Shaping a nanobody against a DUF3781 domain-containing protein

Our starting design is a nanobody of 123 residues, modeled with all three CDR loops against a DUF3781 domain-containing protein from Prevotella. Every complex we look at is a computed model, and every binding outcome is a prediction drawn from such models, with nothing measured.

The target sequence, possibly one domain of the protein: MIIEKLCYTELVYDRINRKLGLHLSPHEIESFVSEIIESTDDAHIQKRGKNYYVTNDAAHVRIRVNSFKYGVITVDII

The starting nanobody: QVQLQESGGGLVQAGGSLRLSCTTSGLLRGILNVSWFRQAPGEEREFVGAIRLLRGSTDYADSVKGRFTISRDNAKNTFYLQMNSLKTEDTAVYYCAAGVGSRTRTPESYSYWGQGTQVTVSS

The two are predicted to dock like this:
Amino acid sequence: MIIEKLCYTELVYDRINRKLGLHLSPHEIESFVSEIIESTDDAHIQKRGKNYYVTNDAAHVRIRVNSFKYGVITVDII
Amino acid sequence: QVQLQESGGGLVQAGGSLRLSCTTSGLLRGILNVSWFRQAPGEEREFVGAIRLLRGSTDYADSVKGRFTISRDNAKNTFYLQMNSLKTEDTAVYYCAAGVGSRTRTPESYSYWGQGTQVTVSS
């Protein structure tokens, strides 16, 4: 599962907070990303190039994850 | 930014009912949980109930289970707390809160809070 392999850099926590307009701790961000991925149907997880795109319309977000090292790249509001 | 505003508080007799509203003035983008807490004078904030937005499931404190119900009106961006069979010990300021933390009963799981609405239950 993608969740079991996720990794985070220090800079991605700040980026995700800026994108969401929130002030979450690193632990809260990791829990948020895991909850979104767990609640997203496989049909809405697409590999495009070097990245997985996890699109969750109910949460109004898309998560981008590098497919080689499973590094969380960003969270986008949709 | 998520902004929350409670309304519907007031004075009600024991045994009566009251419905509180929590209206969001911003989009709930990236928010996973909405909850109600209450605080009586001189006490800590107490969990009342929560709704998980992605699953729709609800959770309630034992002291209110069976009497209080959380519901959502997506068209109005409003969450409700229906309070039935009110008791004097339900007297408190009621707060709605929004967040992403997995521990829905814990105030630290919530990043956004309303200003509160007073509920007073008379005997």
């Amino acid at each position: 599962m993608i969740i079991e392999k996720l990794c985070y850099t220090e800079l991605v926590y700040d980026r995700i907070n800026r994108k969401l307009g929130l002030h979450l701790s690193p632990h809260e961000i990791e829990s948020f990303v895991s909850e979104i991925i767990e609640s997203t149907d496989d049909a809405h997880i697409q590999k495009r190039g070097k990245n997985y795109y996890v699109t969750n319309d109910a949460a109004h977000v898309r998560i981008r994850v590098n497919s080689f090292k499973y590094g969380v790249i960003t969270v986008d509001i949709i | 930014q998520v902004q929350l505003q409670e309304s519907g508080g007031g004075l009600v007799q024991a045994g009566g009912s009251l419905r509180l509203s929590c209206t969001t003035s911003g989009l709930l983008r990236g928010i996973l949980n909405v909850s109600w807490f209450r605080q009586a004078p001189g006490e800590e904030r107490e969990f009342v109930g929560a709704i998980r937005l992605l699953r729709g499931s609800t959770d309630y404190a034992d002291s209110v289970k069976g009497r209080f119900t959380i519901s959502r009106d997506n068209a109005k961006n409003t969450f409700y707390l229906q309070m039935n069979s009110l008791k004097t010990e339900d007297t408190a300021v009621y707060y709605c809160a929004a967040g992403v933390g997995s521990r829905t009963r814990t105030p630290e799981s919530y990043s956004y809070w309303g200003q509160g609405t007073q509920v007073t239950v008379s005997s």

Residues are numbered sequentially along each chain, without an antibody numbering scheme. In CDR1, Arg29 rests against the target's His60 and Ile77, both in strands, and Gly30 makes a backbone-to-backbone hydrogen bond with the target's Ala59. The binder's Leu32 lies on the target's helical Phe32 and Glu35. In CDR2, Leu54 covers the target's loop residues Ala58 and Ala59, while Arg55 forms a salt bridge with its Glu35. In CDR3, Val100 meets the target's Leu24 and Phe32, and Tyr112 meets its Leu22. Each variant is built on the best design so far, which we call the reference.

We begin with proline in place of Arg29 in CDR1, and glutamine in place of Leu54 and threonine in place of Ser57 in CDR2. This variant comes out ahead in the prediction and becomes the reference. Pro29 keeps the contact with the target's Ile77 and gives up His60. Gln54 leaves the two alanines, settles against the target's Ser39, and hydrogen bonds to both Ser39 and Asn56, something leucine's side chain cannot do. Position 57 has no lasting contact either way. The new bonds are a plausible explanation, but the gain belongs to the three substitutions together.

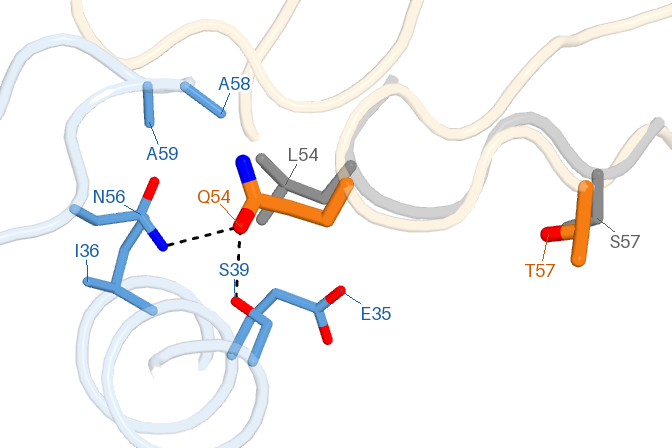
Glutamine in place of Leu54 and threonine in place of Ser57, shown with the target's Ser39, Asn56, Ala58 and Ala59; old side chains are gray, new ones orange and target residues blue. These views use one predicted model apiece and draw its polar contacts as dashes; the text counts only contacts that most of the models share.

Next comes proline in place of the binder's Leu32, and it comes out far behind in the prediction. Leucine lay against the target's Phe32 and Glu35, and now the nanobody cannot be placed reliably at all. Proline has less reach and constrains the backbone, and either could disturb CDR1.

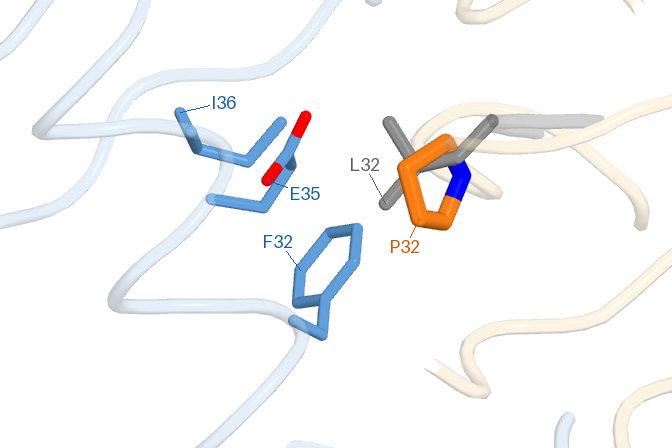
Proline in place of Leu32, with the target's Phe32, Glu35 and Ile36.

Now take valine in place of Leu32, with leucine in place of Gln54. The prediction puts this pair far behind, with no dependable binding orientation. Valine is shorter and may not reach the target's Phe32, while leucine cannot keep the hydrogen bonds to Ser39 and Asn56. The starting design did dock with Leu54, which casts some suspicion on the valine.

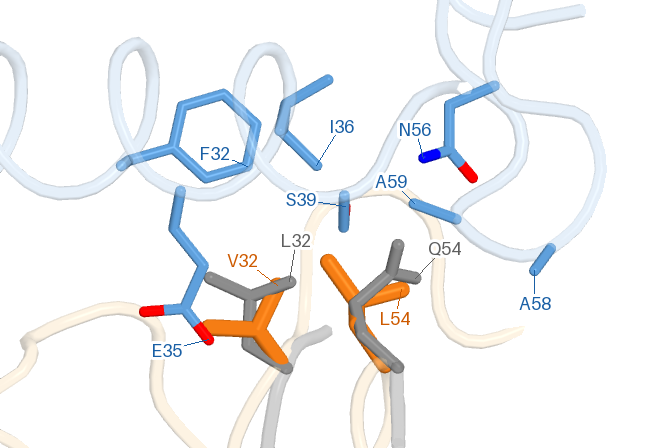
Leucine in place of Gln54 and valine in place of Leu32, with the target's Phe32, Glu35, Ser39 and Asn56.

With glutamine in place of Leu27 in CDR1 and serine in place of Gln54, the variant falls far behind in the prediction. Its position on the target becomes uncertain. Leu27 offered a nonpolar surface to the target's His60, and serine, although polar, may be too short to link Ser39 and Asn56. Either loss could be responsible.

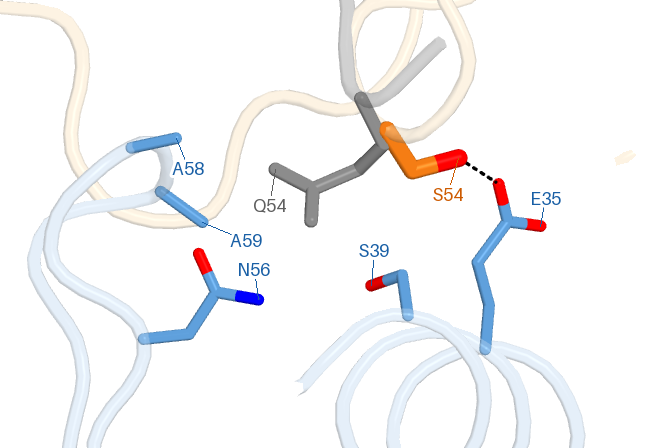
Serine in place of Gln54, with the target's Glu35, Ser39 and Asn56.

Moving to CDR3, we have alanine in place of Val100. This one comes out far ahead in the prediction, and we carry it forward. In the reference, valine touches the target's Leu22, Leu24 and Phe32, and alanine keeps only the latter two. So a contact is lost, yet the design improves. Perhaps the branched valine crowds this hydrophobic patch, and a lone methyl group lets the loop sit more comfortably.

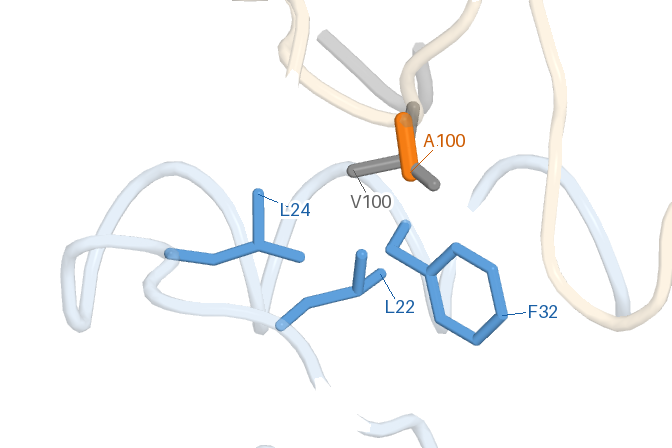
Alanine in place of Val100, with the target's Leu22, Leu24 and Phe32.

Isoleucine in place of Leu27 comes out about level in the prediction, so the reference keeps leucine. Both side chains lean on the target's His60. They share the same size and nonpolar character, and this spot seems indifferent to where the chain branches.

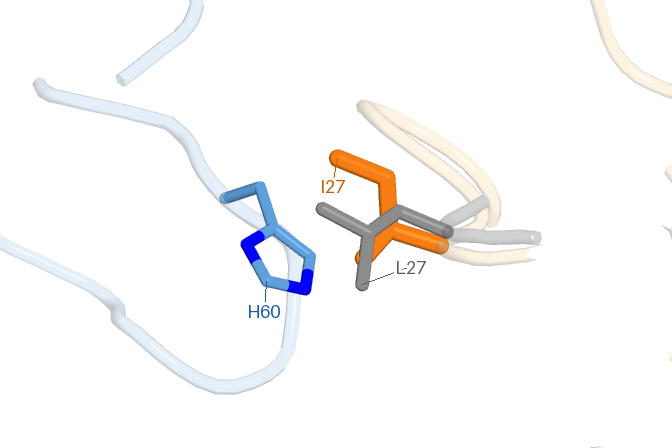
Isoleucine in place of Leu27, with the target's His60.

Consider methionine in place of both Leu32 and Gln54. In the prediction, the variant lands far behind. Met32 still reaches the target's Phe32 and Glu35 and adds Ile36. Met54 lies on Ala58 and Ala59, as the original leucine did, and the hydrogen bonds to Ser39 and Asn56 are gone. Losing those bonds may be the cost, though we cannot clear Met32 just because it touches more.

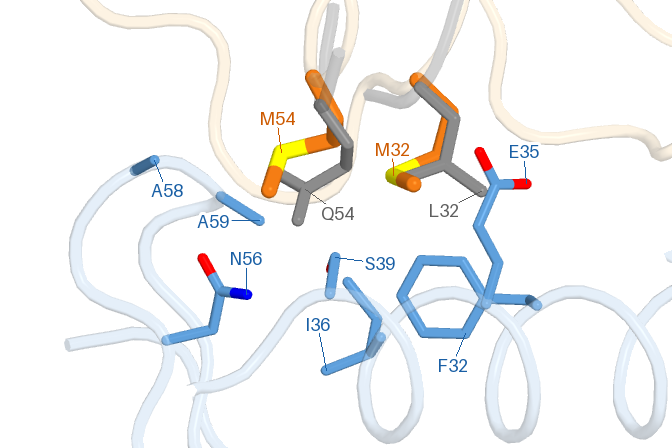
Methionine in place of Gln54 and Leu32, with the target's Phe32, Glu35, Ile36, Ala58 and Ala59.

Serine in place of Thr106, in CDR3, leaves the prediction essentially unchanged, and the reference stands. Neither residue stays in contact with the target, so removing a methyl group here probably means little to the interface.

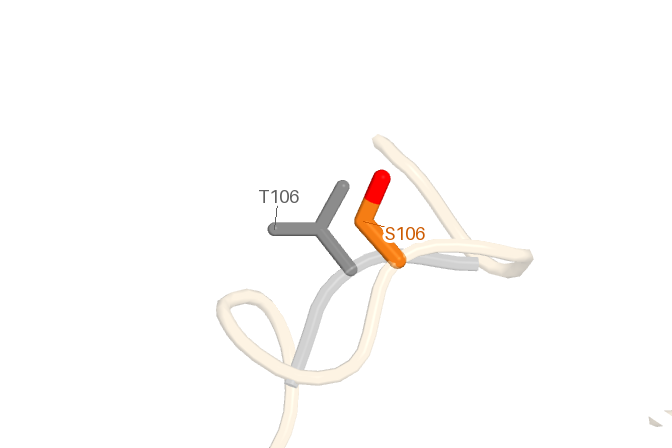
Serine in place of Thr106, with no target residue near enough to be drawn.

Here is a variant spanning all three loops: phenylalanine in place of Gly30, glutamine in place of Arg55, and aspartate in place of Ser102. It comes out far behind in the prediction, and no trustworthy arrangement emerges. A large ring arrives where glycine bonded to the backbone of the target's Ala59. Position 55, only grazing the target's Glu38 in this reference, loses its positive charge. And a negative charge appears where serine brushed the target's His27, Glu28 and Ser31. Any of these could hurt.

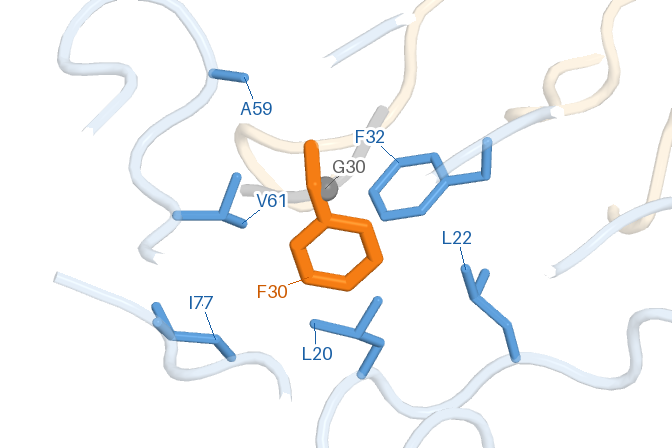
Phenylalanine in place of Gly30, with the target's Leu20, Leu22, Phe32, Ala59, Val61 and Ile77.

Arginine in place of Leu32 ends up far behind in the prediction. We might imagine it pairing with the target's Glu35, but the model finds no convincing placement for the nanobody. The likely trouble is a long, charged side chain where leucine covered the nonpolar ring of the target's Phe32.

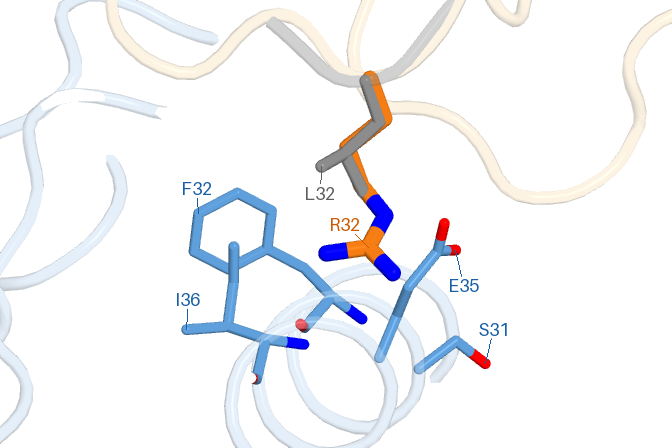
Arginine in place of Leu32, laid onto the earlier design's pose, with the target's Ser31, Phe32, Glu35 and Ile36.

Then we have phenylalanine in place of Leu32, serine in place of Gly101, and leucine in place of Arg103. Together they come out far behind in the prediction, leaving the docking unresolved. In CDR3, Gly101 only skimmed the target's Leu24 and Glu28, and Arg103 only skimmed Glu28. The ring may be too bulky for leucine's spot on Phe32 and Glu35, or the loop may need its glycine; we cannot separate these effects.

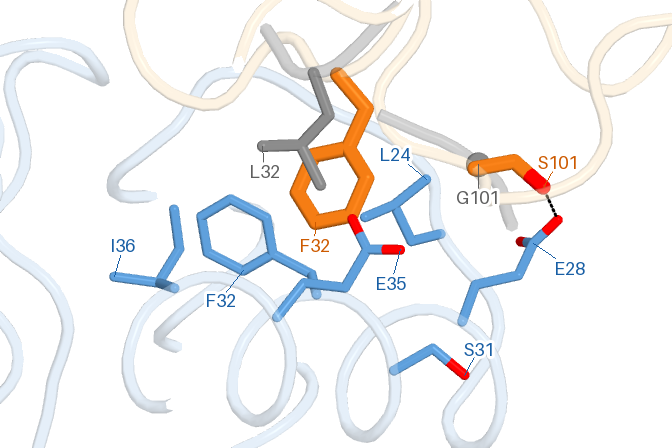
Phenylalanine in place of Leu32 and serine in place of Gly101, with the target's Leu24, Glu28, Phe32 and Glu35.

Isoleucine in place of Pro29, valine in place of Gln54, and leucine in place of Ser111 in CDR3 put the design far behind in the prediction. Ile29 still meets the target's Ile77, and Leu111 lightly touches Leu24 as well as the Leu22 that serine grazed. Val54 stays against the target's Ser39 but makes neither hydrogen bond. Elsewhere, Gly30 loses its bond to the target's Ala59, and Ala100 loses the target's Phe32, suggesting that the fit has shifted across the interface.

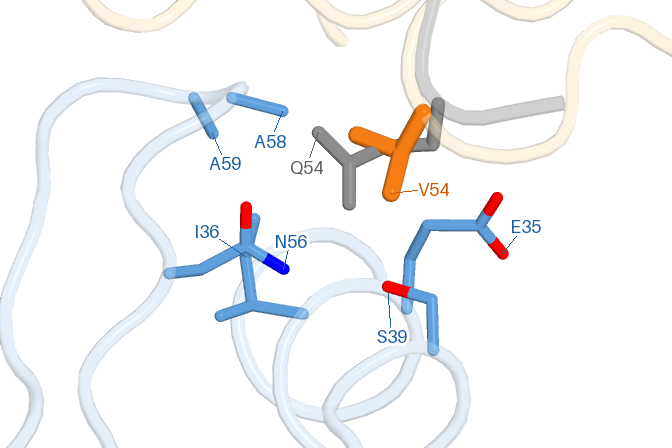
Valine in place of Gln54, with the target's Ser39, Asn56, Ala58 and Ala59.

What about serine in place of Gly30? It comes out far behind in the prediction, with no secure placement on the target. Glycine's bond to the target's Ala59 uses only backbone atoms, so serine could in principle make it too. I infer that there is no room for a side chain, or that the loop needs a backbone shape that favors glycine.

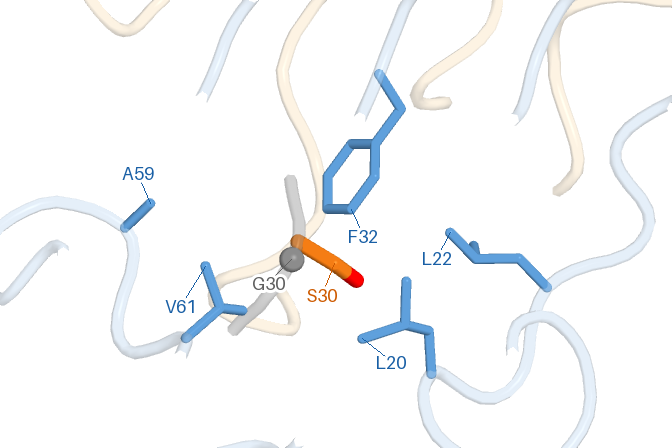
Serine in place of Gly30, with the target's Leu20, Leu22, Phe32, Ala59 and Val61.

For phenylalanine in place of Ser102, the predicted result is far behind the reference. Serine lightly touched the target's His27, Glu28 and Ser31, while the ring grazes only Ser31. Such faint contacts hardly explain so large a drop, though a bulky nonpolar group may fit poorly along this polar stretch of helix.

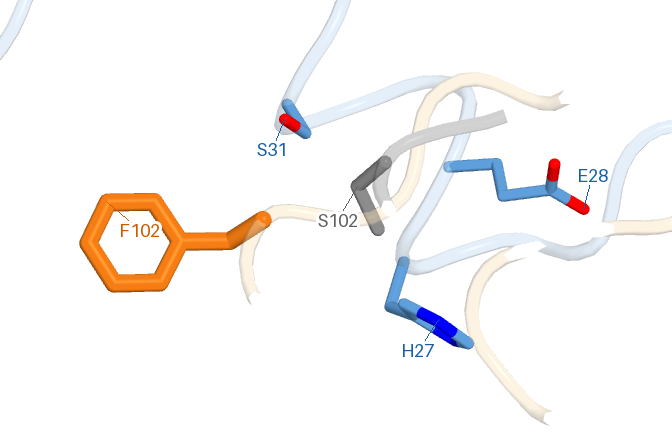
Phenylalanine in place of Ser102, with the target's His27, Glu28 and Ser31.

Staying in CDR3, take aspartate in place of Arg103 and isoleucine in place of Thr104. The pair comes out ahead in the prediction and gives us a new reference. Arg103 only brushed the target's Glu28, and neither new residue holds a lasting contact. The reference also had a salt bridge from the binder's Arg52 to the target's Glu35, and that disappears. The contacts do not account for this gain.

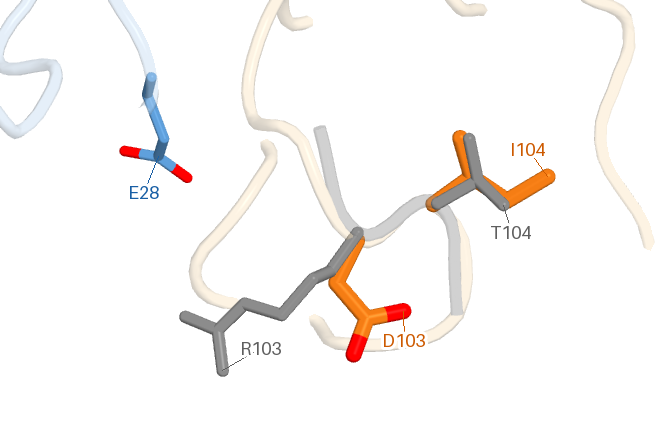
Aspartate in place of Arg103 and isoleucine in place of Thr104, with the target's Glu28.

Alanine in place of Ser109, also in CDR3, comes out neither ahead nor behind in the prediction, and serine stays. Its glancing contact with the target's Glu28 vanishes with alanine, so that contact apparently contributes little.

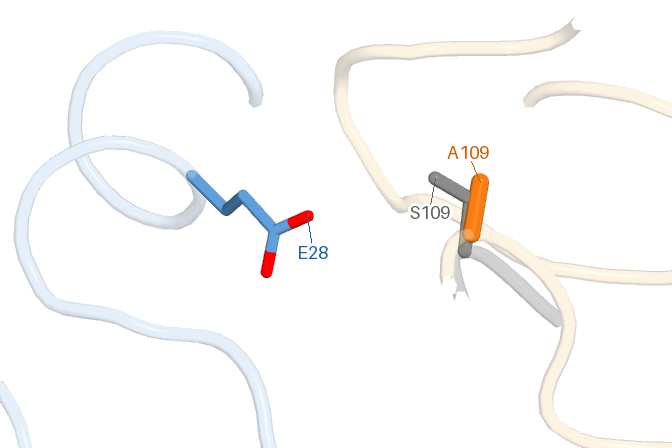
Alanine in place of Ser109, with the target's Glu28.

Now combine threonine in place of Pro29, valine in place of Leu32, and leucine in place of Gly101. The prediction leaves this variant far behind, without a reliable docking position. It alters the CDR1 residues that met the target's Ile77, Phe32 and Glu35, and adds bulk where glycine passed close to Leu24 and Glu28. Valine at 32 again accompanies a large drop, but again it is not alone.

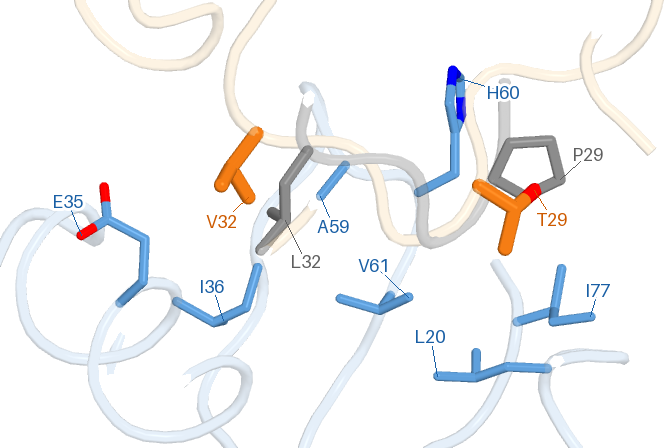
Threonine in place of Pro29 and valine in place of Leu32, with the target's Glu35, Ile36, His60 and Ile77.

The best design overall therefore carries Pro29, Gln54, Thr57, Ala100, Asp103 and Ile104. It comes out far ahead of the start in the prediction, and its interface is modeled with confidence.

Its sequence: QVQLQESGGGLVQAGGSLRLSCTTSGLLPGILNVSWFRQAPGEEREFVGAIRLQRGTTDYADSVKGRFTISRDNAKNTFYLQMNSLKTEDTAVYYCAAGAGSDIRTPESYSYWGQGTQVTVSS

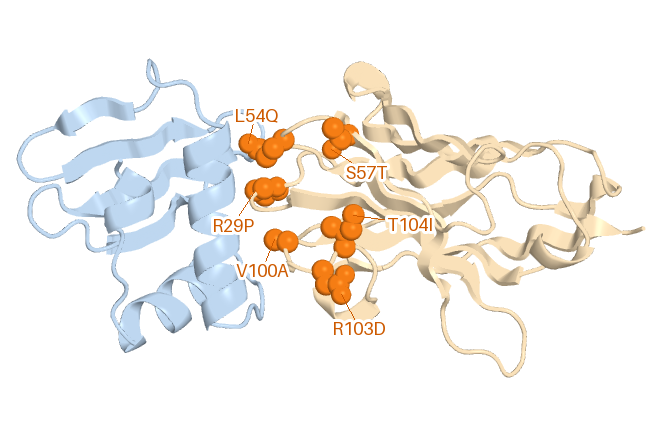
The whole final complex, with the target pale blue, the binder pale orange, and side chains that differ from the start as orange spheres.

So what does this target want from a binder? In CDR1, the predictions favor glycine at 30 for the backbone bond to the target's Ala59, and leucine at 32 against its Phe32 and Glu35. Every variant that changes either falls far behind. Leucine or isoleucine at 27 suits the target's His60, and proline at 29 sits on Ile77, although its contribution is never isolated.

In CDR2, they favor glutamine at 54, long and polar enough to bond with the target's Ser39 and Asn56, though that evidence comes entirely from combined substitutions. Arg55 complements the acidic helix, forming salt bridges with the target's Glu35 and Glu38 in the best design.

In CDR3, they favor small residues: alanine at 100 against the target's Leu24, and serine at 102, whose backbone bonds to Glu28 in the best design. Tyr112 covers the target's Leu22 but is never varied, and Asp103 with Ile104 helps for reasons we cannot see. The predictions argue against any side chain at 30, proline or positive charge at 32, nonpolar replacements at 54, and added bulk at 100 or 102.